# Substitutions in a nanobody against Selenoprotein W-related protein

The starting design is a 125-residue nanobody (VHH) that brings all three of its complementarity-determining regions (CDRs) against Selenoprotein W-related protein. Every structure and outcome here reflects a computational prediction, not a laboratory measurement.

Target sequence: MTTKIKIKYCVPCGYLAKAEEFKKALEEKGGEVELVEGDRGVFDVWVNDKLVFSKHEQGRYPEIEEITSKLP

Starting design: QVQLVESGGGSVQAGGSLRLSCAASGSTDSLYSLGWFRQAPGKEREGVAALIRVYNTTYYANSVKGRFTVSLDNAKNTVYLQMNSLKPEDTALYYCAATESDYAYWDIAEDYDYWGQGTQVTVSA

A model of the two together, with the target as the first chain:
Amino acid sequence: MTTKIKIKYCVPCGYLAKAEEFKKALEEKGGEVELVEGDRGVFDVWVNDKLVFSKHEQGRYPEIEEITSKLP
Amino acid sequence: QVQLVESGGGSVQAGGSLRLSCAASGSTDSLYSLGWFRQAPGKEREGVAALIRVYNTTYYANSVKGRFTVSLDNAKNTVYLQMNSLKPEDTALYYCAATESDYAYWDIAEDYDYWGQGTQVTVSA
Repeated sequence: MTTKIKIKYCVPCGYLAKAEEFKKALEEKGGEVELVEGDRGVFDVWVNDKLVFSKHEQGRYPEIEEITSKLP
Repeated sequence: QVQLVESGGGSVQAGGSLRLSCAASGSTDSLYSLGWFRQAPGKEREGVAALIRVYNTTYYANSVKGRFTVSLDNAKNTVYLQMNSLKPEDTALYYCAATESDYAYWDIAEDYDYWGQGTQVTVSA
């Protein structure tokens, strides 16, 4: 069973480097990662269609461990 | 507060090169993005190039890709714009800009907090 991960992020805000960092780390843990463009200020992470982190809600980027701890 | 001072503008023939400099001073540690905008007479100000300081990630307008390079010297707090293969349509007043906001779009002038006074670049045919 492959864990599906979606990272929605603001491309023109400069978040690509962060999104790619997370994609690489999560793929190393066996996840299937999709990067999707989001609106201004967005950095949202979904694991198996469930939102597990939102930059708008938390006021910060996630730590990678906050996402990996939520993998099945 | 941040102050930005541009230099390096001038006149050059088409095909030539110029290097613009933008020295940043003040509370520069909080800056997220630094970039270059330009405004030609009768036109709106447009984004040219920008750099995300933490990641050294760069953005370019399509009209300058492959010809212009933005870079940052952290030791001098100076951002550069190397402009090669210049064309008459590059003629404009070039502005350095910076923002502390990580939600700012790299090419939207209204998202930038700090501005220099501009340096003129003139490219003759």

Numbering runs sequentially along each chain and follows no antibody scheme. The nanobody sits over two target loops, Cys10 to Gly14 and Asp39 to Gly41, and reaches neighbouring helical residues.

In CDR1, Tyr32 hydrogen-bonds to the backbone of target Cys13. In CDR2, Ile52 and Tyr59 rest on target Gly14, while Tyr55 lies against target Ala17 and Lys18. In CDR3, Tyr105 spans both loops, Trp106 pairs backbone to backbone with target Pro12, and Tyr103 meets target Arg40. Binder Asp102 and Asp111 form salt bridges with target Lys55 and Arg40, respectively.

Each new design is made from, and compared with, the best so far, called the working design.

## Design 1: p.Asp107Thr

With p.Asp107Thr in CDR3, predicted affinity falls sharply. Asp107 has no stable contact with the target, yet the threonine variant cannot be placed reliably. The contacts do not explain this, though the aspartate may help shape its own loop. The starting design stays.

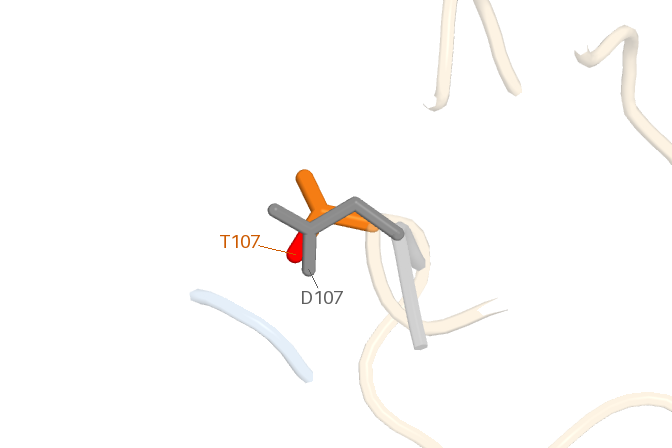
The p.Asp107Thr site, with the old side chain gray and the new one orange; target residues, blue in close-ups, are too distant to appear here. In every panel, a dashed line is a polar contact in that particular model; the text counts only contacts that most of the models share.

## Design 2: p.Tyr59Arg

The CDR2 substitution p.Tyr59Arg comes out far behind in the prediction and is dropped. Tyr59 lies on target Gly14 and hydrogen-bonds to the backbone of target Val11 and Gly14. With arginine, no dependable arrangement emerges. A flexible, charged chain is probably a poor replacement for a flat ring against this loop.

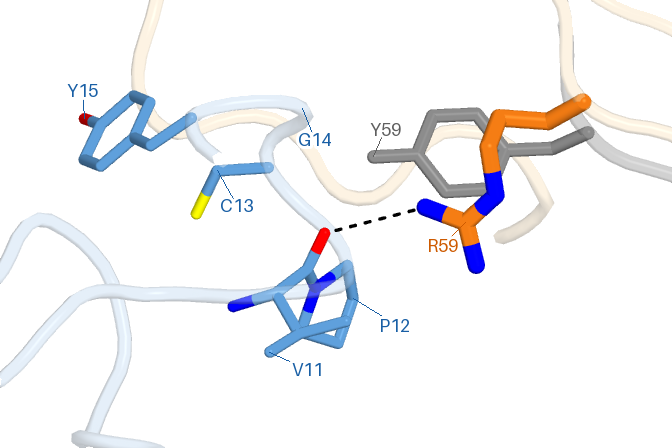
The p.Tyr59Arg substitution beside target Val11 through Tyr15.

## Design 3: p.Ala104Met

In CDR3, p.Ala104Met is predicted to impair binding. Ala104 only grazes target Pro12, Cys13 and Arg40, and methionine leaves the nanobody's placement uncertain. Light contact need not mean there is room for a longer side chain. Alanine is retained.

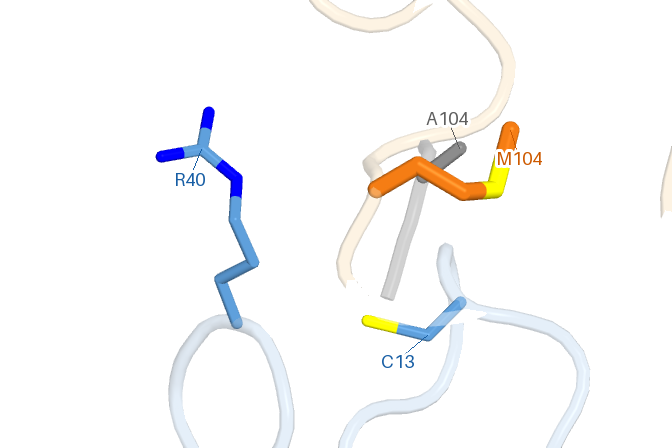
The p.Ala104Met substitution with target Cys13 and Arg40.

## Design 4: p.Tyr55Asp

Predicted affinity is essentially unchanged by p.Tyr55Asp in CDR2. Tyrosine touches target Ala17 and Lys18, whereas the shorter aspartate keeps only Ala17 and forms no salt bridge with the lysine. Binder Tyr59 meanwhile gains contact with target Pro12. The tyrosine at 55 seems dispensable, but the tie leaves it in place.

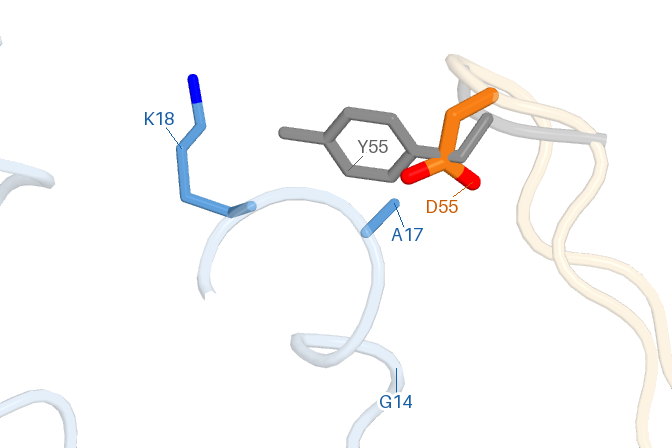
The p.Tyr55Asp substitution near target Gly14, Ala17 and Lys18.

## Design 5: p.Tyr103Glu

The CDR3 substitution p.Tyr103Glu comes out ahead in the prediction. The backbone at 103 keeps its hydrogen bond to target Arg40, while packing shifts from that arginine to target Gly41. Elsewhere, binder Asp102 settles against target Tyr15, and binder Tyr55 loses touch with target Lys18.

An acidic side chain may suit the positive surroundings of target Arg40 and Lys55, although no new salt bridge appears. Glu103 joins the working design.

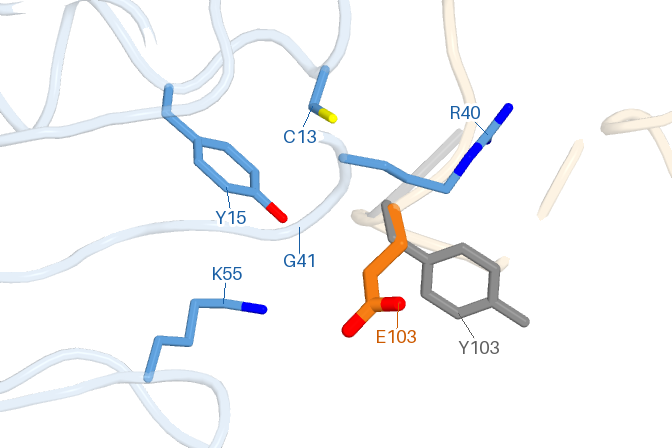
The p.Tyr103Glu substitution among target Cys13, Tyr15, Arg40, Gly41 and Lys55.

## Design 6: p.Tyr59Glu/p.Asp102Trp

Changing CDR2 and CDR3 together with p.Tyr59Glu/p.Asp102Trp gives a design far inferior by the score. It removes both the ring that covers target Gly14 and the carboxylate that pairs with target Lys55, and the complex is no longer modelled with confidence. Either loss, or the bulk of tryptophan beside target Tyr15, could be responsible. Neither substitution is kept.

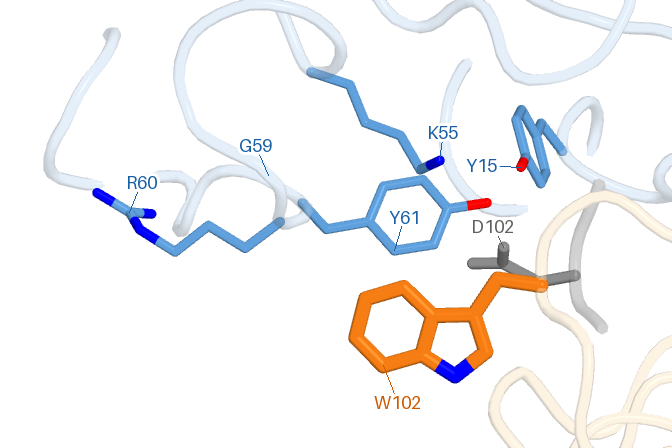
The p.Asp102Trp substitution with target Tyr15, Lys55, Gly59, Arg60 and Tyr61.

## Design 7: p.Asp29Ser

In CDR1, p.Asp29Ser comes out level in the prediction. Neither aspartate nor serine engages the target consistently, so the charge here appears to matter little. The working design keeps Asp29.

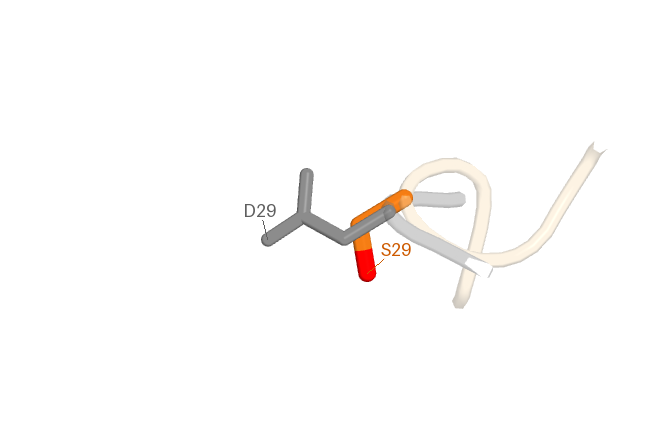
The p.Asp29Ser site, with no target residue near enough to show.

## Design 8: p.Tyr105His

Predicted affinity falls with p.Tyr105His in CDR3. Tyr105 lies against target Cys10, Pro12, Cys13 and Arg40 and hydrogen-bonds to the Arg40 backbone. Histidine still touches the proline and arginine but loses the cysteines and the hydrogen bond. Binder Tyr59 gains contact with target Pro12, while binder Asp102 stops packing against target Tyr15. The smaller ring seems too short to bridge the loops fully, and tyrosine stays.

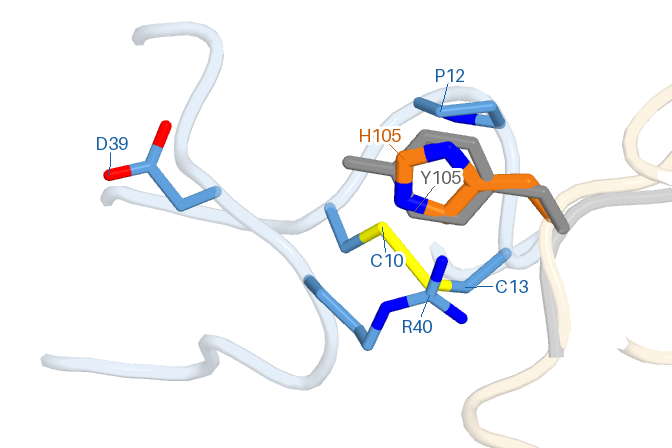
The p.Tyr105His substitution against target Cys10, Pro12, Cys13, Asp39 and Arg40.

## Design 9: p.Ala104Pro

The CDR3 substitution p.Ala104Pro is predicted to impair binding severely and is discarded. Alanine's glancing contacts give way to an uncertain complex. Proline restricts backbone rotation and lacks an amide hydrogen, so it may distort the segment that presents binder Glu103 and Tyr105.

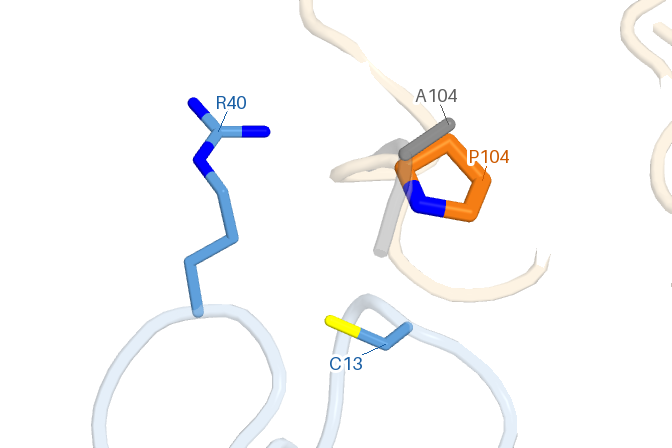
The p.Ala104Pro substitution beside target Cys13 and Arg40.

## Design 10: p.Ala104Val

At the same position, p.Ala104Val comes out far behind in the prediction. Valine brushes target Pro12, Cys13 and Arg40 just as alanine does, so the contacts offer no explanation. Taken together, methionine, proline and valine suggest that the loop needs a small residue that leaves its backbone unhindered. Ala104 remains.

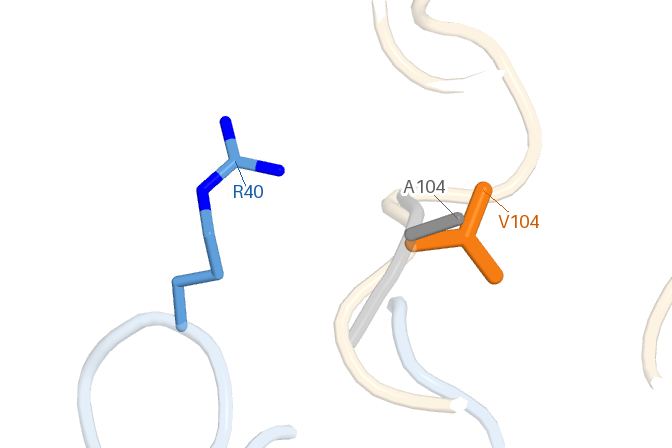
The p.Ala104Val substitution next to target Arg40.

## Design 11: p.Tyr32Gly

With p.Tyr32Gly in CDR1, predicted affinity falls steeply. Glycine removes the side chain that hydrogen-bonds to the backbone of target Cys13, and the nanobody finds no convincing position. The lost bond, the vacated space and added flexibility could all contribute. The substitution is rejected.

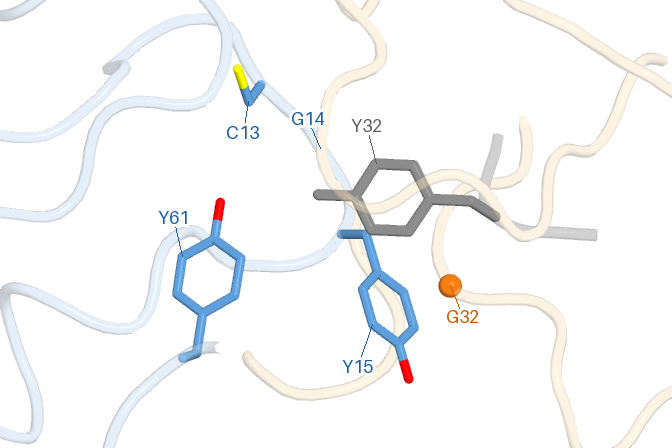
The p.Tyr32Gly substitution with target Cys13, Gly14, Tyr15 and Tyr61.

## Design 12: p.Tyr105Arg

The design carrying p.Tyr105Arg in CDR3 is greatly inferior by the score and is set aside. Tyrosine bridges both target loops, whereas arginine yields no trustworthy placement. Repulsion from target Arg40 is plausible, and the histidine result suggests that the tyrosine's shape and hydroxyl also matter.

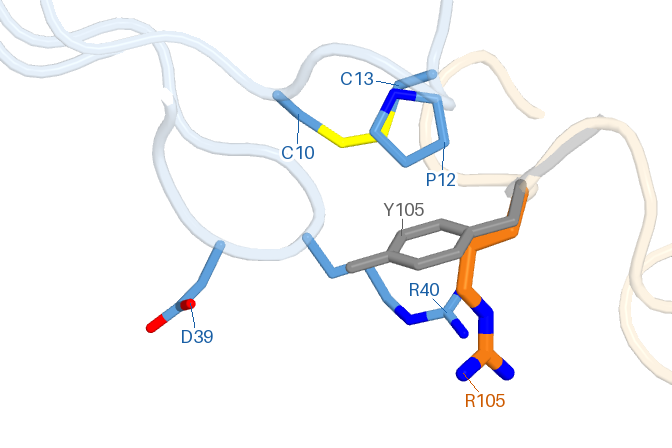
The p.Tyr105Arg variant laid onto the earlier design's pose, with target Cys10, Pro12, Cys13, Asp39 and Arg40.

## Design 13: p.Tyr55Phe/p.Asp113Lys

Predicted affinity rises with p.Tyr55Phe/p.Asp113Lys, in CDR2 and CDR3. In the working design Tyr55 touches only target Ala17, but phenylalanine also reaches target Gly14, Lys18 and Tyr61. Binder Asp102 gains a hydrogen bond to that same Tyr61. Position 113 makes no lasting target contact with either side chain.

Shedding the hydroxyl may let the ring settle more closely without burying a polar group. However, neither substitution is tested alone, and the charge reversal could act indirectly. Both are carried forward.

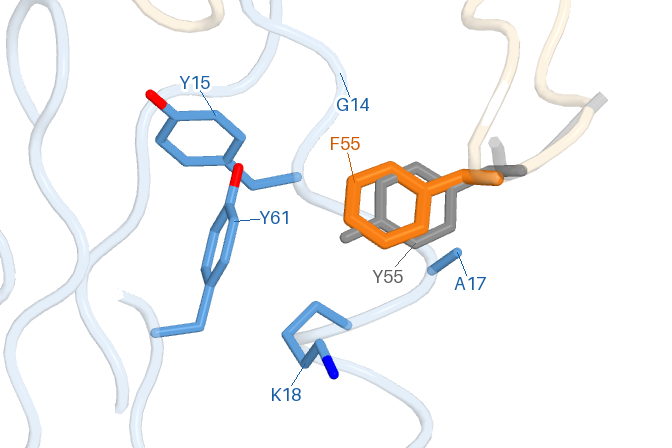
The p.Tyr55Phe substitution among target Gly14, Tyr15, Ala17, Lys18 and Tyr61.

## Design 14: p.Ile52Gln/p.Thr57Glu

The CDR2 pair p.Ile52Gln/p.Thr57Glu comes out behind in the prediction. Where Ile52 rests on target Gly14, glutamine touches target Cys13 and hydrogen-bonds to the target backbone at Pro12 and Gly14. Thr57 scarcely reaches target Ala17, whereas glutamate bonds to its backbone and lies against target Gly14, Leu16 and Ala17.

In exchange, binder Phe55 loses target Gly14 and Ala17, and binder Asp102 loses its packing against target Tyr15. The new polar contacts may not repay the disturbed packing and the cost of shedding water. Neither substitution is kept, and their separate effects are unknown.

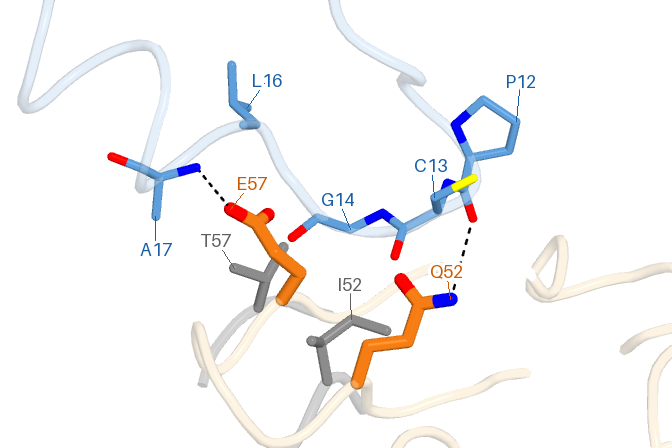
The p.Ile52Gln/p.Thr57Glu pair with target Pro12, Cys13, Gly14, Leu16 and Ala17.

## Design 15: p.Tyr32Leu

In CDR1, p.Tyr32Leu is predicted to impair binding greatly. Leucine cannot replace the hydrogen bond to target Cys13 and makes no persistent contact. Binder Glu103 gains a salt bridge with target Lys55, while binder Asp102 stops packing against target Tyr15. As with glycine, the tyrosine's reach and hydroxyl are probably missed, and Tyr32 stays.

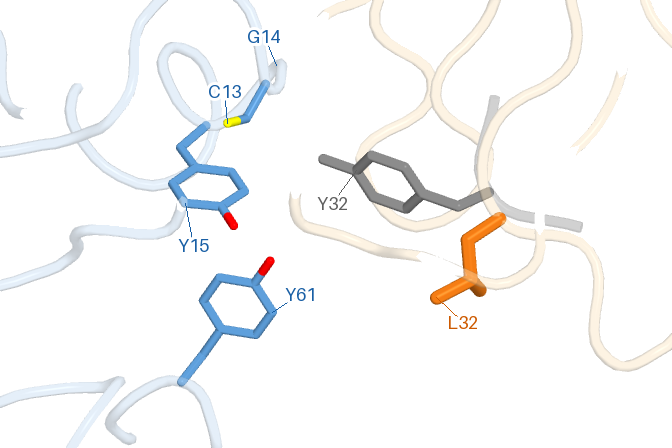
The p.Tyr32Leu substitution near target Cys13, Gly14, Tyr15 and Tyr61.

## Design 16: p.Tyr59Phe

The CDR2 substitution p.Tyr59Phe is predicted to improve binding. Phenylalanine gives up the hydrogen bonds to the target backbone at Val11 and Gly14, but stays against Gly14 and adds target Pro12. Binder Asp102 loses its packing against target Tyr15 here too, so that contact is a poor guide to outcome.

Read alongside the arginine variant, this suggests that the ring matters more than its hydroxyl, whose bonds may merely replace those it would make with water. Phe59 enters the working design.

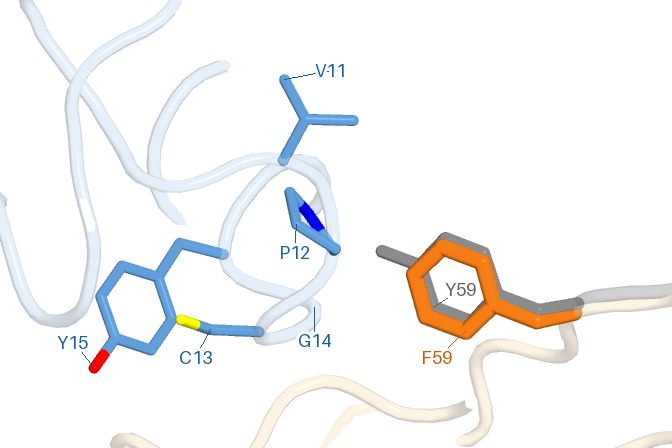
The p.Tyr59Phe substitution beside target Val11 through Tyr15.

## Design 17: p.Ile108Lys

With p.Ile108Lys in CDR3, predicted affinity holds about steady. Neither side chain maintains contact with the target, which may be why such different chemistry is tolerated. Ile108 is retained.

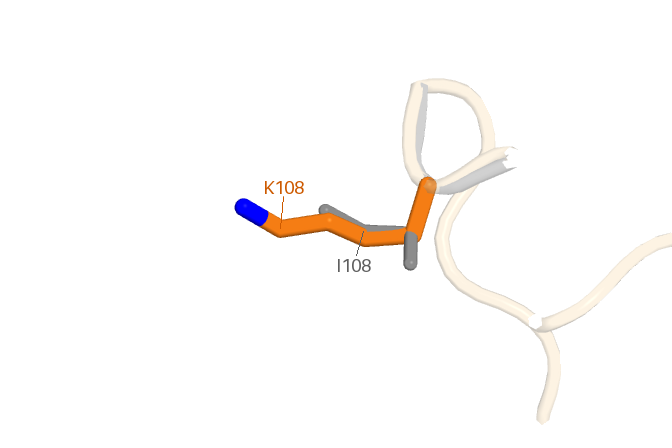
The p.Ile108Lys site, with no target residue within drawing range.

## The final design

The best design overall is design 16, which carries p.Tyr55Phe/p.Tyr59Phe/p.Tyr103Glu/p.Asp113Lys. It comes out far ahead of the starting design in the prediction, and its interface is modelled with confidence.

Final sequence: QVQLVESGGGSVQAGGSLRLSCAASGSTDSLYSLGWFRQAPGKEREGVAALIRVFNTTFYANSVKGRFTVSLDNAKNTVYLQMNSLKPEDTALYYCAATESDEAYWDIAEDYKYWGQGTQVTVSA

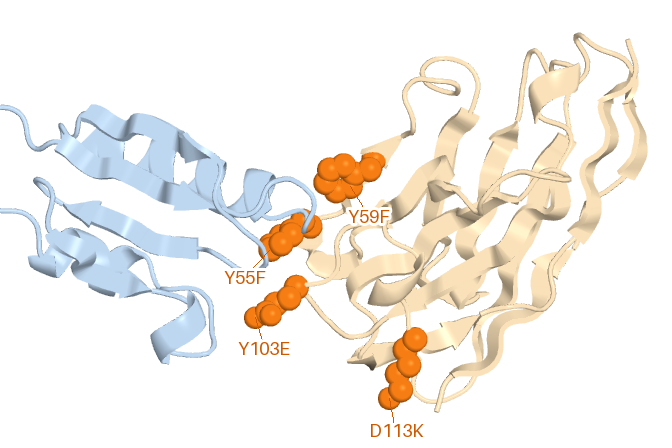
The whole final complex, with the target pale blue, the binder pale orange and the side chains that differ from the start as orange spheres.

## What this target wants from a binder

The predictions favor aromatic side chains around the target's Cys10 to Gly14 loop. At binder positions 32 and 105 they prefer tyrosine, which hydrogen-bonds to the target backbone. At 59 they prefer phenylalanine, lying over target Pro12 and Gly14. Phenylalanine also appears to suit 55, where it finally touches target Gly14, Tyr15, Ala17, Lys18 and Tyr61, although its benefit is not separated from that of binder Lys113. Binder Trp106, never varied, holds target Pro12 by packing and a backbone hydrogen bond.

Near the target's basic residues, the favored design is acidic. Binder Asp102 pairs with target Lys55 and hydrogen-bonds to target Tyr15 and Tyr61, binder Asp111 pairs with target Arg40, and binder Glu103 lies against target Gly41. Of these, only Glu103 is supported by a single substitution.

The predictions argue against enlarging or stiffening binder Ala104, replacing Tyr32 or Tyr105, putting arginine at 59, or combining Gln52 with Glu57. Positions without target contacts also need care: binder positions 29 and 108 tolerate the substitutions tried, but threonine in place of Asp107 greatly lowers predicted affinity.